# Side-chain swaps in a minibinder against a Fibrobacter polymer-forming protein

The target is a polymer-forming protein from Fibrobacter sp. UWEL, possibly just one domain of it. Its binding site is a stretch of largely hydrophobic strands bordered by loops carrying polar and charged residues.

Target sequence: MQGDSRCKQCKIVADRIFIRERARFDQAEIVARNISIKENVSLNGIYFAQDTIEINVNNIQEKKNVFILQGHKTSDVDYIGKLSIQKLKAKDAAVLFLGDNWDETLRGIPVEISENTDITGTLVANGIVDFRGKLKGSMTVSNLSFYEGETLWRGFMRGGQIKGDTSVHVMLPDNIFFGGEPSYE

Starting 63-residue minibinder: SELFLLEITRIEDKKGRLKDVKIKQYDYDEEDGEFKLNSFNDDDVEYDEDDYEFFTQVVIIRL

Modelled complex:
Amino acid sequence: MQGDSRCKQCKIVADRIFIRERARFDQAEIVARNISIKENVSLNGIYFAQDTIEINVNNIQEKKNVFILQGHKTSDVDYIGKLSIQKLKAKDAAVLFLGDNWDETLRGIPVEISENTDITGTLVANGIVDFRGKLKGSMTVSNLSFYEGETLWRGFMRGGQIKGDTSVHVMLPDNIFFGGEPSYE
Amino acid sequence: SELFLLEITRIEDKKGRLKDVKIKQYDYDEEDGEFKLNSFNDDDVEYDEDDYEFFTQVVIIRL
């Protein structure tokens, strides 16, 4: 979706989806391997990506949005999954990294959220997160980390701020299932 | 605060490639004490279990 395109109550399934310029979504469901959202878009919907989500949005997002990165293991030692927010100011957003088969022995940081990010809502990640933005609400992550050069600092947050709000409180259930029971094993 | 549940079903072909994702959103109705379906869109596309694998996850979120 590019330009001044508008999508109301729609579902889009593609390999790669680019949401750019002044695209306008209203109650959309977006499914892809890769999702890139940039510029001056107007968002309202649920966005699921298997491999990557990249967000660099200039204008404030007033409506409810749910961004979901699955991530997946491609071999015994390789993992694909990256959620990167370079800029997002959102008043009602959930950012979820499901982290299918992710574990802490895998290299890299699957969720990176920049200092130009200000979210009211929730961040849930089955994985490590480099969080440098502001979150008013709740965060549930496996760990906070960041790289400085080639060195990974586990258990540290560089510049991020988290402020709890009783009106925005996330109850993360113990029964989040990754990979559920497949029909065939 | 608003409590909602996402039922996320990932559908893969037999080679493990992503074909589709079905997302059901349920909003918590405090008066009835239960989650009630409130999906954004109708999604009538059906997938044969003989040809595809299904993986379902549930996430409960309060915004």

All structures and binding effects here come from computation, with nothing measured. Each variant is built on and compared with the working design, meaning the best so far. Target residues are labelled as such; all others are the binder's.

## Glutamine in place of Glu12, lysine in place of Phe55

This pair is predicted to bind the target more tightly. On strand 1, Glu12 only grazes target Gln50, whereas Gln12 hydrogen-bonds to target Gln70. On strand 4, position 55 trades packing against target Pro182 for a salt bridge with target Asp100. Gly16 also gains a backbone hydrogen bond to target Gln50. Either swap could be responsible, and both enter the working design.

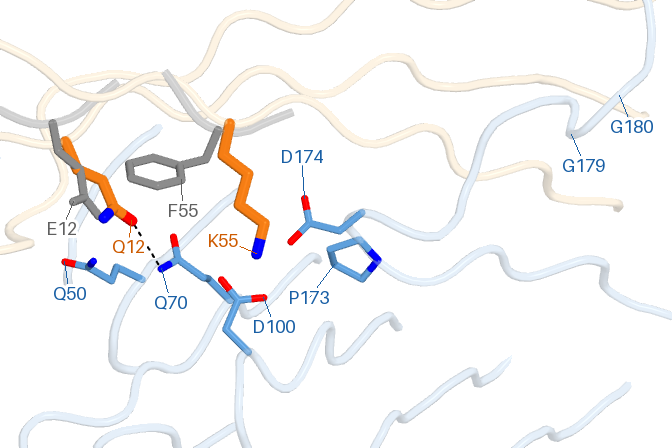
Gln12 and Lys55 with target Gln50, Gln70 and Asp100; old side chains are gray, new ones orange and target residues blue. These views use one predicted model apiece and draw its polar contacts as dashes; only those that persist from model to model count as bonds in the text.

## Methionine in place of both Asp20 and Val58

The double-methionine variant binds worse in the model and is dropped. Asp20, on strand 2, forms a salt bridge with target Lys11 and touches target Val13, while Met20 holds no lasting contact. Val21 also loses its backbone hydrogen bond to target Lys11. These losses probably outweigh the new packing of Met58 against target Phe178, though the swaps are not separated.

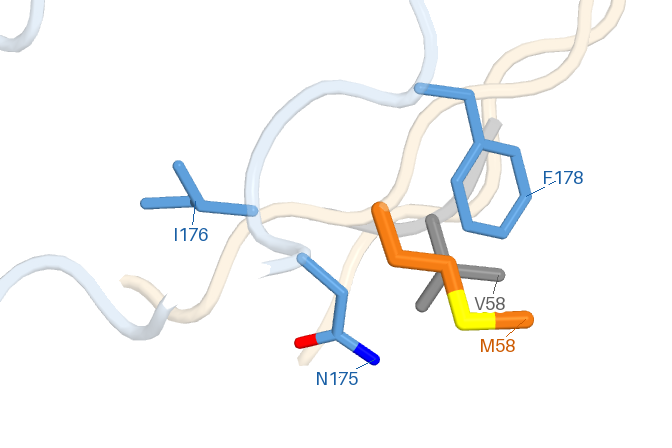
Methionine in place of Val58, with target Asn175, Ile176 and Phe178.

## Tyrosine in place of Lys55

I'd call this a loser for predicted binding, so lysine stays. Tyrosine gives up the salt bridge with target Asp100 and finds no steady partner. The hydrogen bonds from Gln12 and Gly16 disappear too. An aromatic ring seems poorly suited to this spot beside an acidic loop residue.

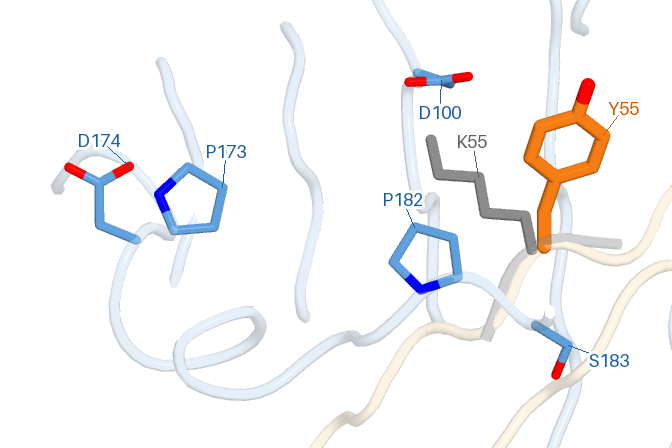
Tyrosine in place of Lys55, with target Asp100, Asp174 and Pro182.

## Threonine in place of Ile61

Under this swap, computed affinity falls sharply. Ile61, on strand 4, packs against target Ala94 and Leu96, whereas threonine merely brushes target Thr122 and Val124. A shorter side chain with a hydroxyl presumably covers this greasy patch badly. Ile61 stays.

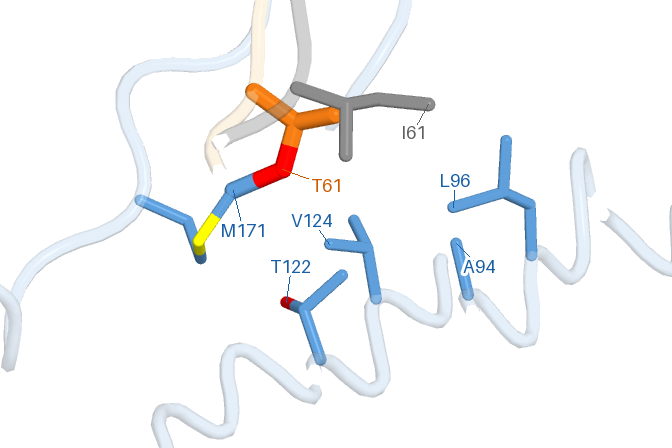
Threonine in place of Ile61, with target Ala94, Leu96, Thr122 and Val124.

## Aspartate in place of Asn41, phenylalanine in place of Gln57

Together these leave predicted affinity about where it was. Loop residue 41 loses its hydrogen bond to the backbone of target Cys10, while Phe57 keeps glutamine's contact with target Leu98 and adds target Phe48. A loss and a gain may cancel, or both may be minor. Neither swap is kept.

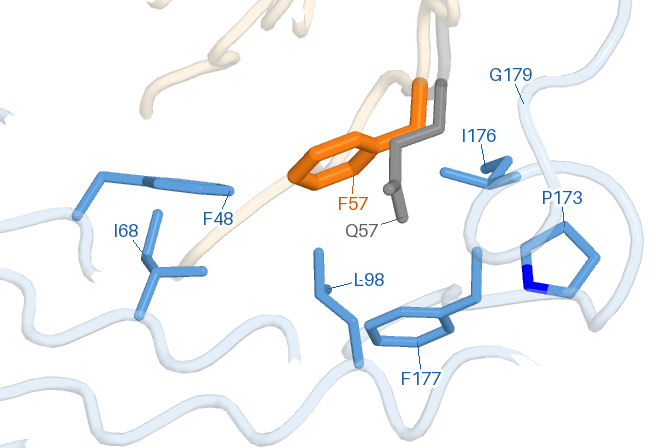
Phenylalanine in place of Gln57, with target Phe48, Ile68 and Leu98.

## Leucine in place of Ile8

Introduce leucine here and you get a predicted improvement in binding. Both isomers pack from strand 1 against target Phe48, so the direct contact doesn't explain it. Elsewhere, Glu2 gains a salt bridge with target Lys64 and Leu6 meets target Ile46, suggesting that leucine's different branching lets the strand settle better. Leu8 joins the working design.

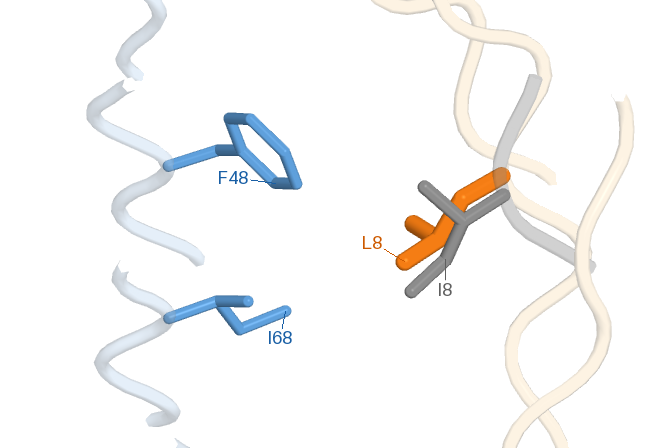
Leucine in place of Ile8, with target Phe48 and Ile68.

## Alanine in place of Leu8

With alanine, the modelled binder holds the target more loosely. A lone methyl group apparently cannot reach target Phe48, and that contact goes. Farther away, Asn41 loses its hold on target Gln9 and Cys10. Leucine stays.

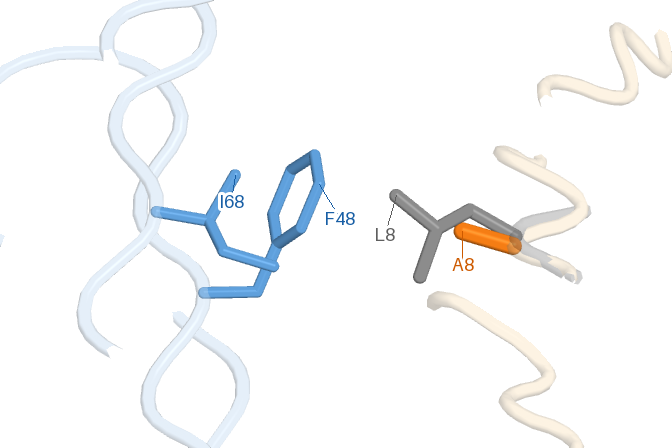
Alanine in place of Leu8, with target Phe48 and Ile68.

## Leucine in place of Val59

The Leu59 variant is expected to bind about as well. This strand 4 position shifts from target Leu96 to target Leu98, exchanging one hydrophobic partner for another, plausibly an even trade. The working design keeps valine.

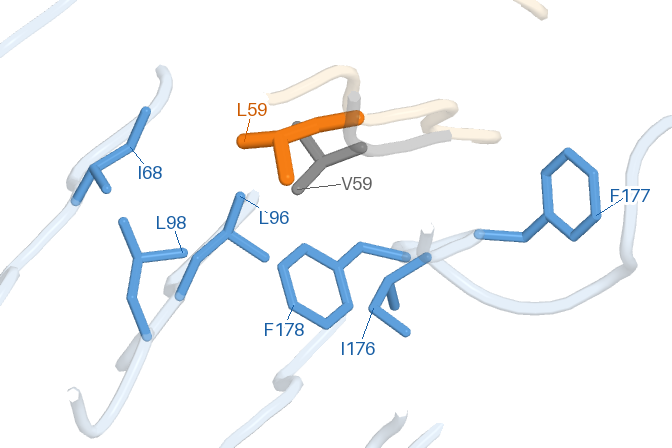
Leucine in place of Val59, with target Leu96, Leu98 and Ile176.

## Aspartate in place of Glu31

I'd rate this neutral for predicted binding. Neither acid makes a lasting target contact from this loop, so shortening the side chain while keeping its charge has little to disturb. Glu31 stays.

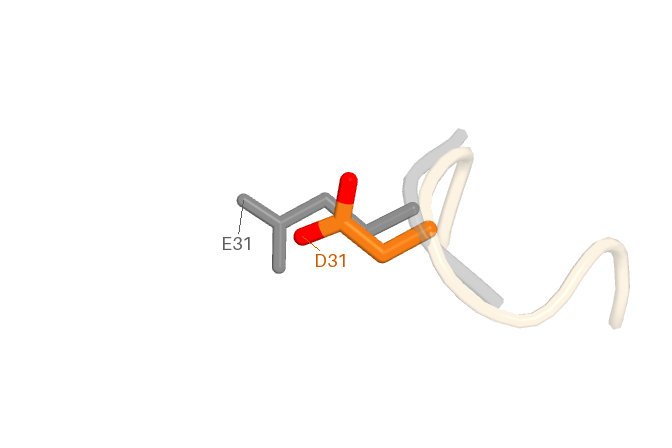
Aspartate in place of Glu31, with no target residue near enough to draw.

## Tryptophan in place of Phe4

Under this swap, computed affinity hardly moves. Both rings lie against target Lys64 and Val66 from strand 1. The larger ring seems to fit without adding a partner, and contacts elsewhere are both gained and lost. Phe4 is retained.

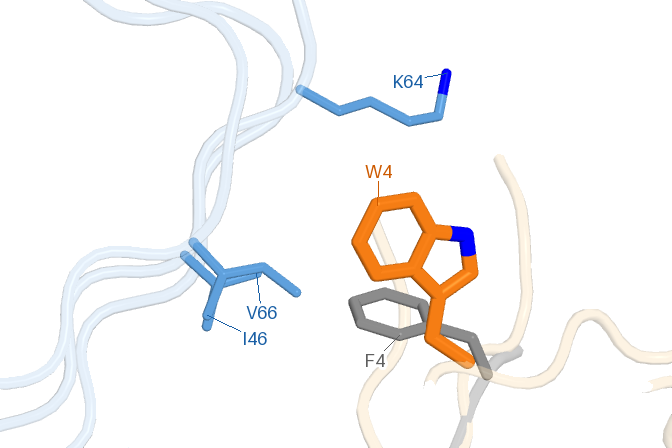
Tryptophan in place of Phe4, with target Ile46, Lys64 and Val66.

## Methionine in place of Val21, tyrosine in place of Arg62

These swaps compromise predicted affinity and are discarded. Met21 keeps valine's backbone hydrogen bond to target Lys11 and its packing against target Val31 and Phe48. Position 62 only skims target Thr122 either way. However, Leu8 loses target Phe48, perhaps crowded out by the longer methionine, although neither swap is tested alone.

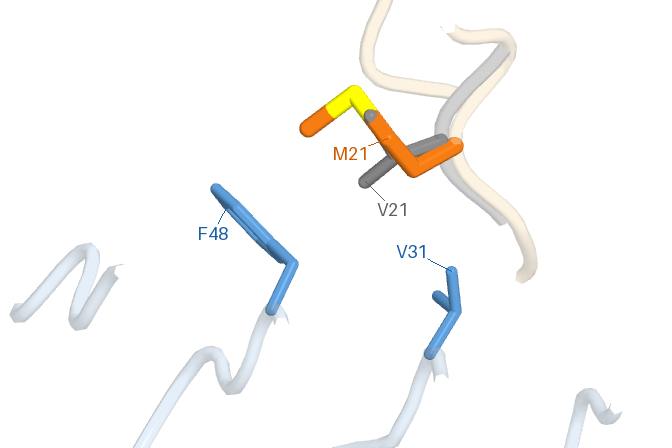
Methionine in place of Val21, with target Val31 and Phe48.

## Tyrosine in place of Leu18

Put tyrosine here and you get a large decline in predicted binding. From its loop, Leu18 packs against target Phe48 and Gln50 and makes a backbone hydrogen bond to the latter. Tyrosine lies against target Val31, Ala32 and Gln50, losing both that bond and the Phe48 contact. Leu8 also leaves target Phe48, and Gln12 releases target Gln70. The ring is probably too bulky for leucine's niche, so Leu18 stays.

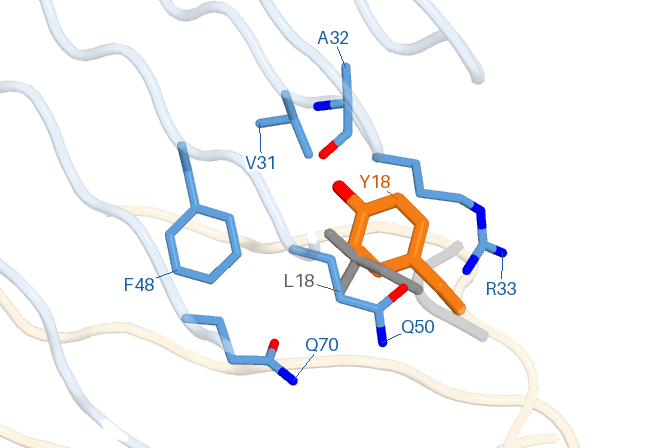
Tyrosine in place of Leu18, with target Val31, Ala32, Phe48 and Gln50.

## Asparagine in place of Leu8

With asparagine, the binder is predicted to hold the target far more loosely. Leucine rests against target Phe48, but this variant yields no reliable bound arrangement, so its contacts cannot be read. Asparagine is close to leucine in size, which points to its polar amide as the likely problem on a hydrophobic surface. Leu8 remains.

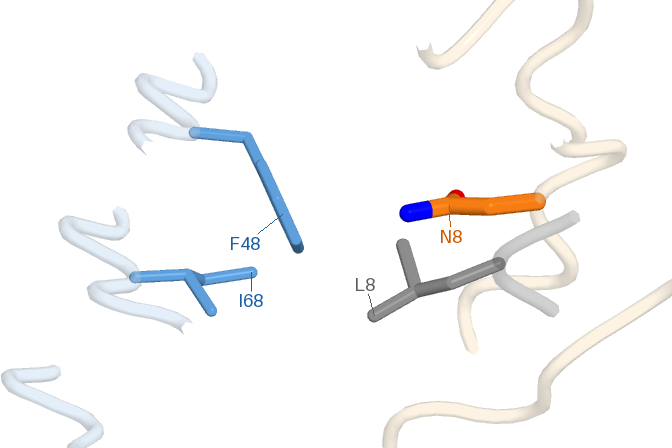
Asparagine in place of Leu8, overlaid on the working design's pose beside target Phe48 and Ile68.

## Glutamine in place of Val58

The Gln58 variant binds about as well in the model and is not adopted. Valine just grazes target Ile176, and glutamine just grazes target Phe177. Such a marginal position seems able to take a polar side chain.

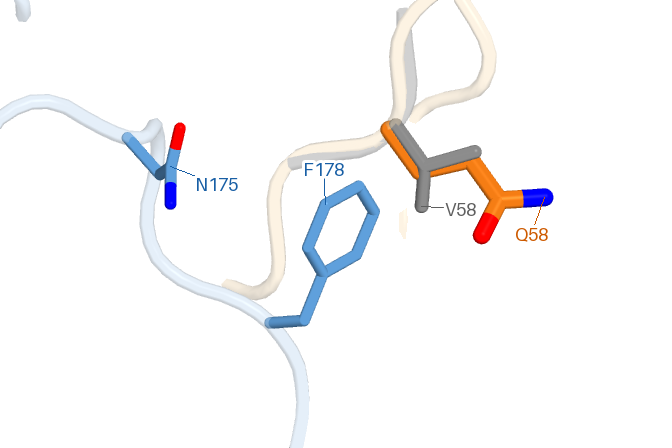
Glutamine in place of Val58, with target Asn175 and Phe178.

## Lysine in place of Glu7, glutamine in place of Lys55

I'd call this pair neutral for predicted binding, and neither is kept. Position 7, on strand 1, has no steady target contact with either charge. In the current working design Lys55 only brushes target Asp100, as does glutamine. The earlier salt bridge therefore looks dispensable, and being polar rather than aromatic may matter more here than charge.

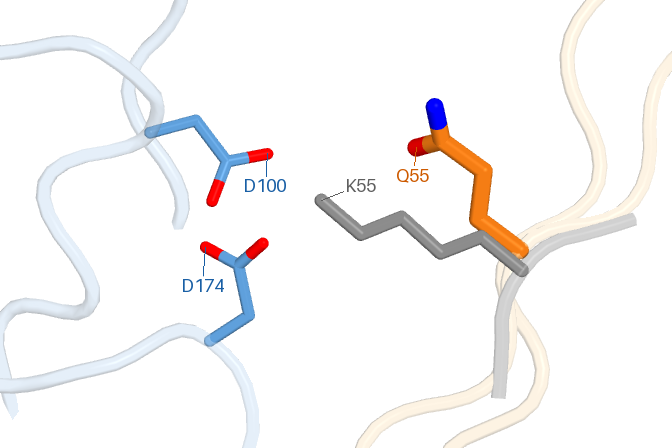
Glutamine in place of Lys55, with target Asp100 and Asp174.

## Lysine in place of Arg17, histidine in place of Phe40

Under these loop swaps, computed affinity is essentially unchanged. Lys17, like arginine, rests against target Arg33, preserving the pairing of like charges. Position 40 moves from target Gln27 to target Gln9, and Asn41 loses its hydrogen bond to target Cys10, apparently at little net cost. The working design stands.

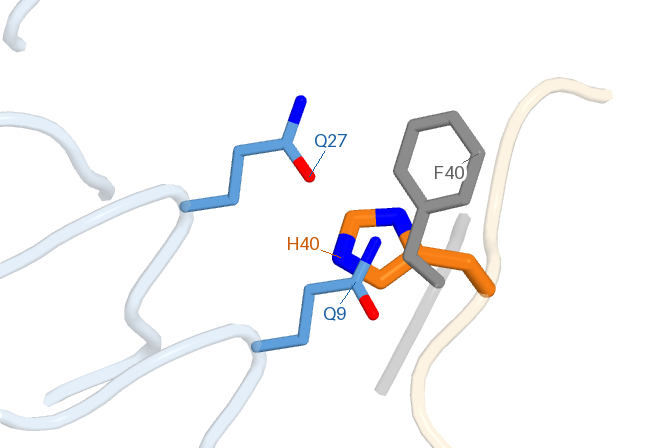
Histidine in place of Phe40, with target Gln9 and Gln27.

## Glutamate in place of Leu63

This swap weakens predicted affinity and is dropped. Leu63 ends strand 4, nestled among target Lys64, Asp92, Ala93, Ala94 and Gly121. Glutamate gives up that packing and forms a salt bridge with target Lys64, while Glu2 loses its own bridge to that lysine. It also sits near the negative target Asp92, so the new ion pair seems poor compensation.

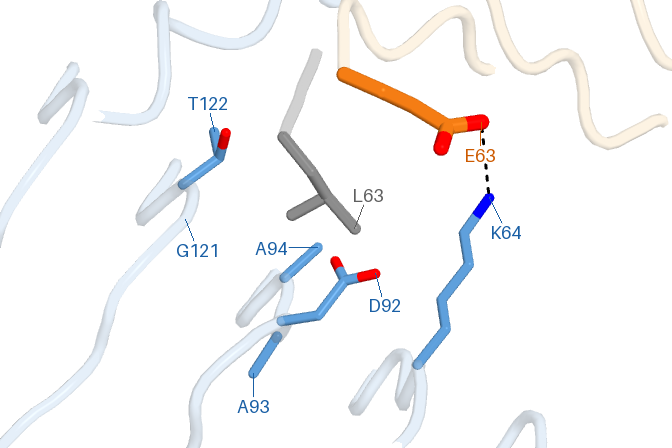
Glutamate in place of Leu63, with target Lys64, Asp92, Ala93 and Ala94.

## What this target wants from a binder

The best design carries leucine in place of Ile8, glutamine in place of Glu12 and lysine in place of Phe55. It is predicted to bind far better than the start, with a confidently modelled interface.

Final sequence: SELFLLELTRIQDKKGRLKDVKIKQYDYDEEDGEFKLNSFNDDDVEYDEDDYEFKTQVVIIRL

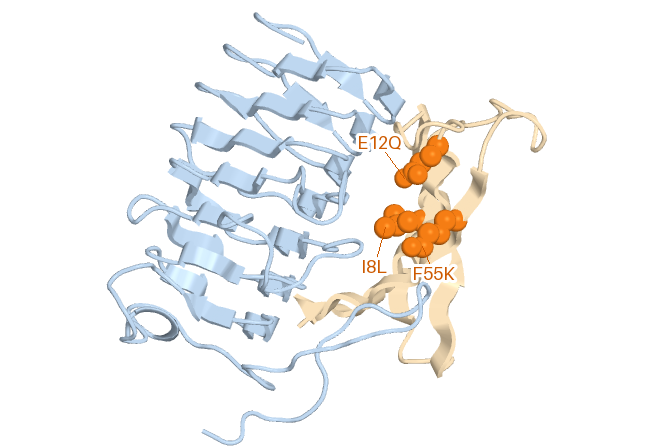
The final complex, with the target pale blue, the binder pale orange and the side chains that differ from the start as orange spheres.

The predictions favor aliphatic side chains in two areas. Leu8, Leu18 and Val21 gather around target Phe48, while Ile61 covers target Leu96 and Leu63 sits by target Ala94. Around them, the favored design keeps polar links: Asp20 to target Lys11, Gln12 to target Gln70, and backbone hydrogen bonds from positions 16, 18 and 21.

Position 55 appears to suit a polar side chain. Positions 4, 31, 58 and 59 tolerate the single swaps tried, without gain. The predictions argue against a small or polar residue at 8, threonine at 61, an acid at 63, and tyrosine at 18 or 55.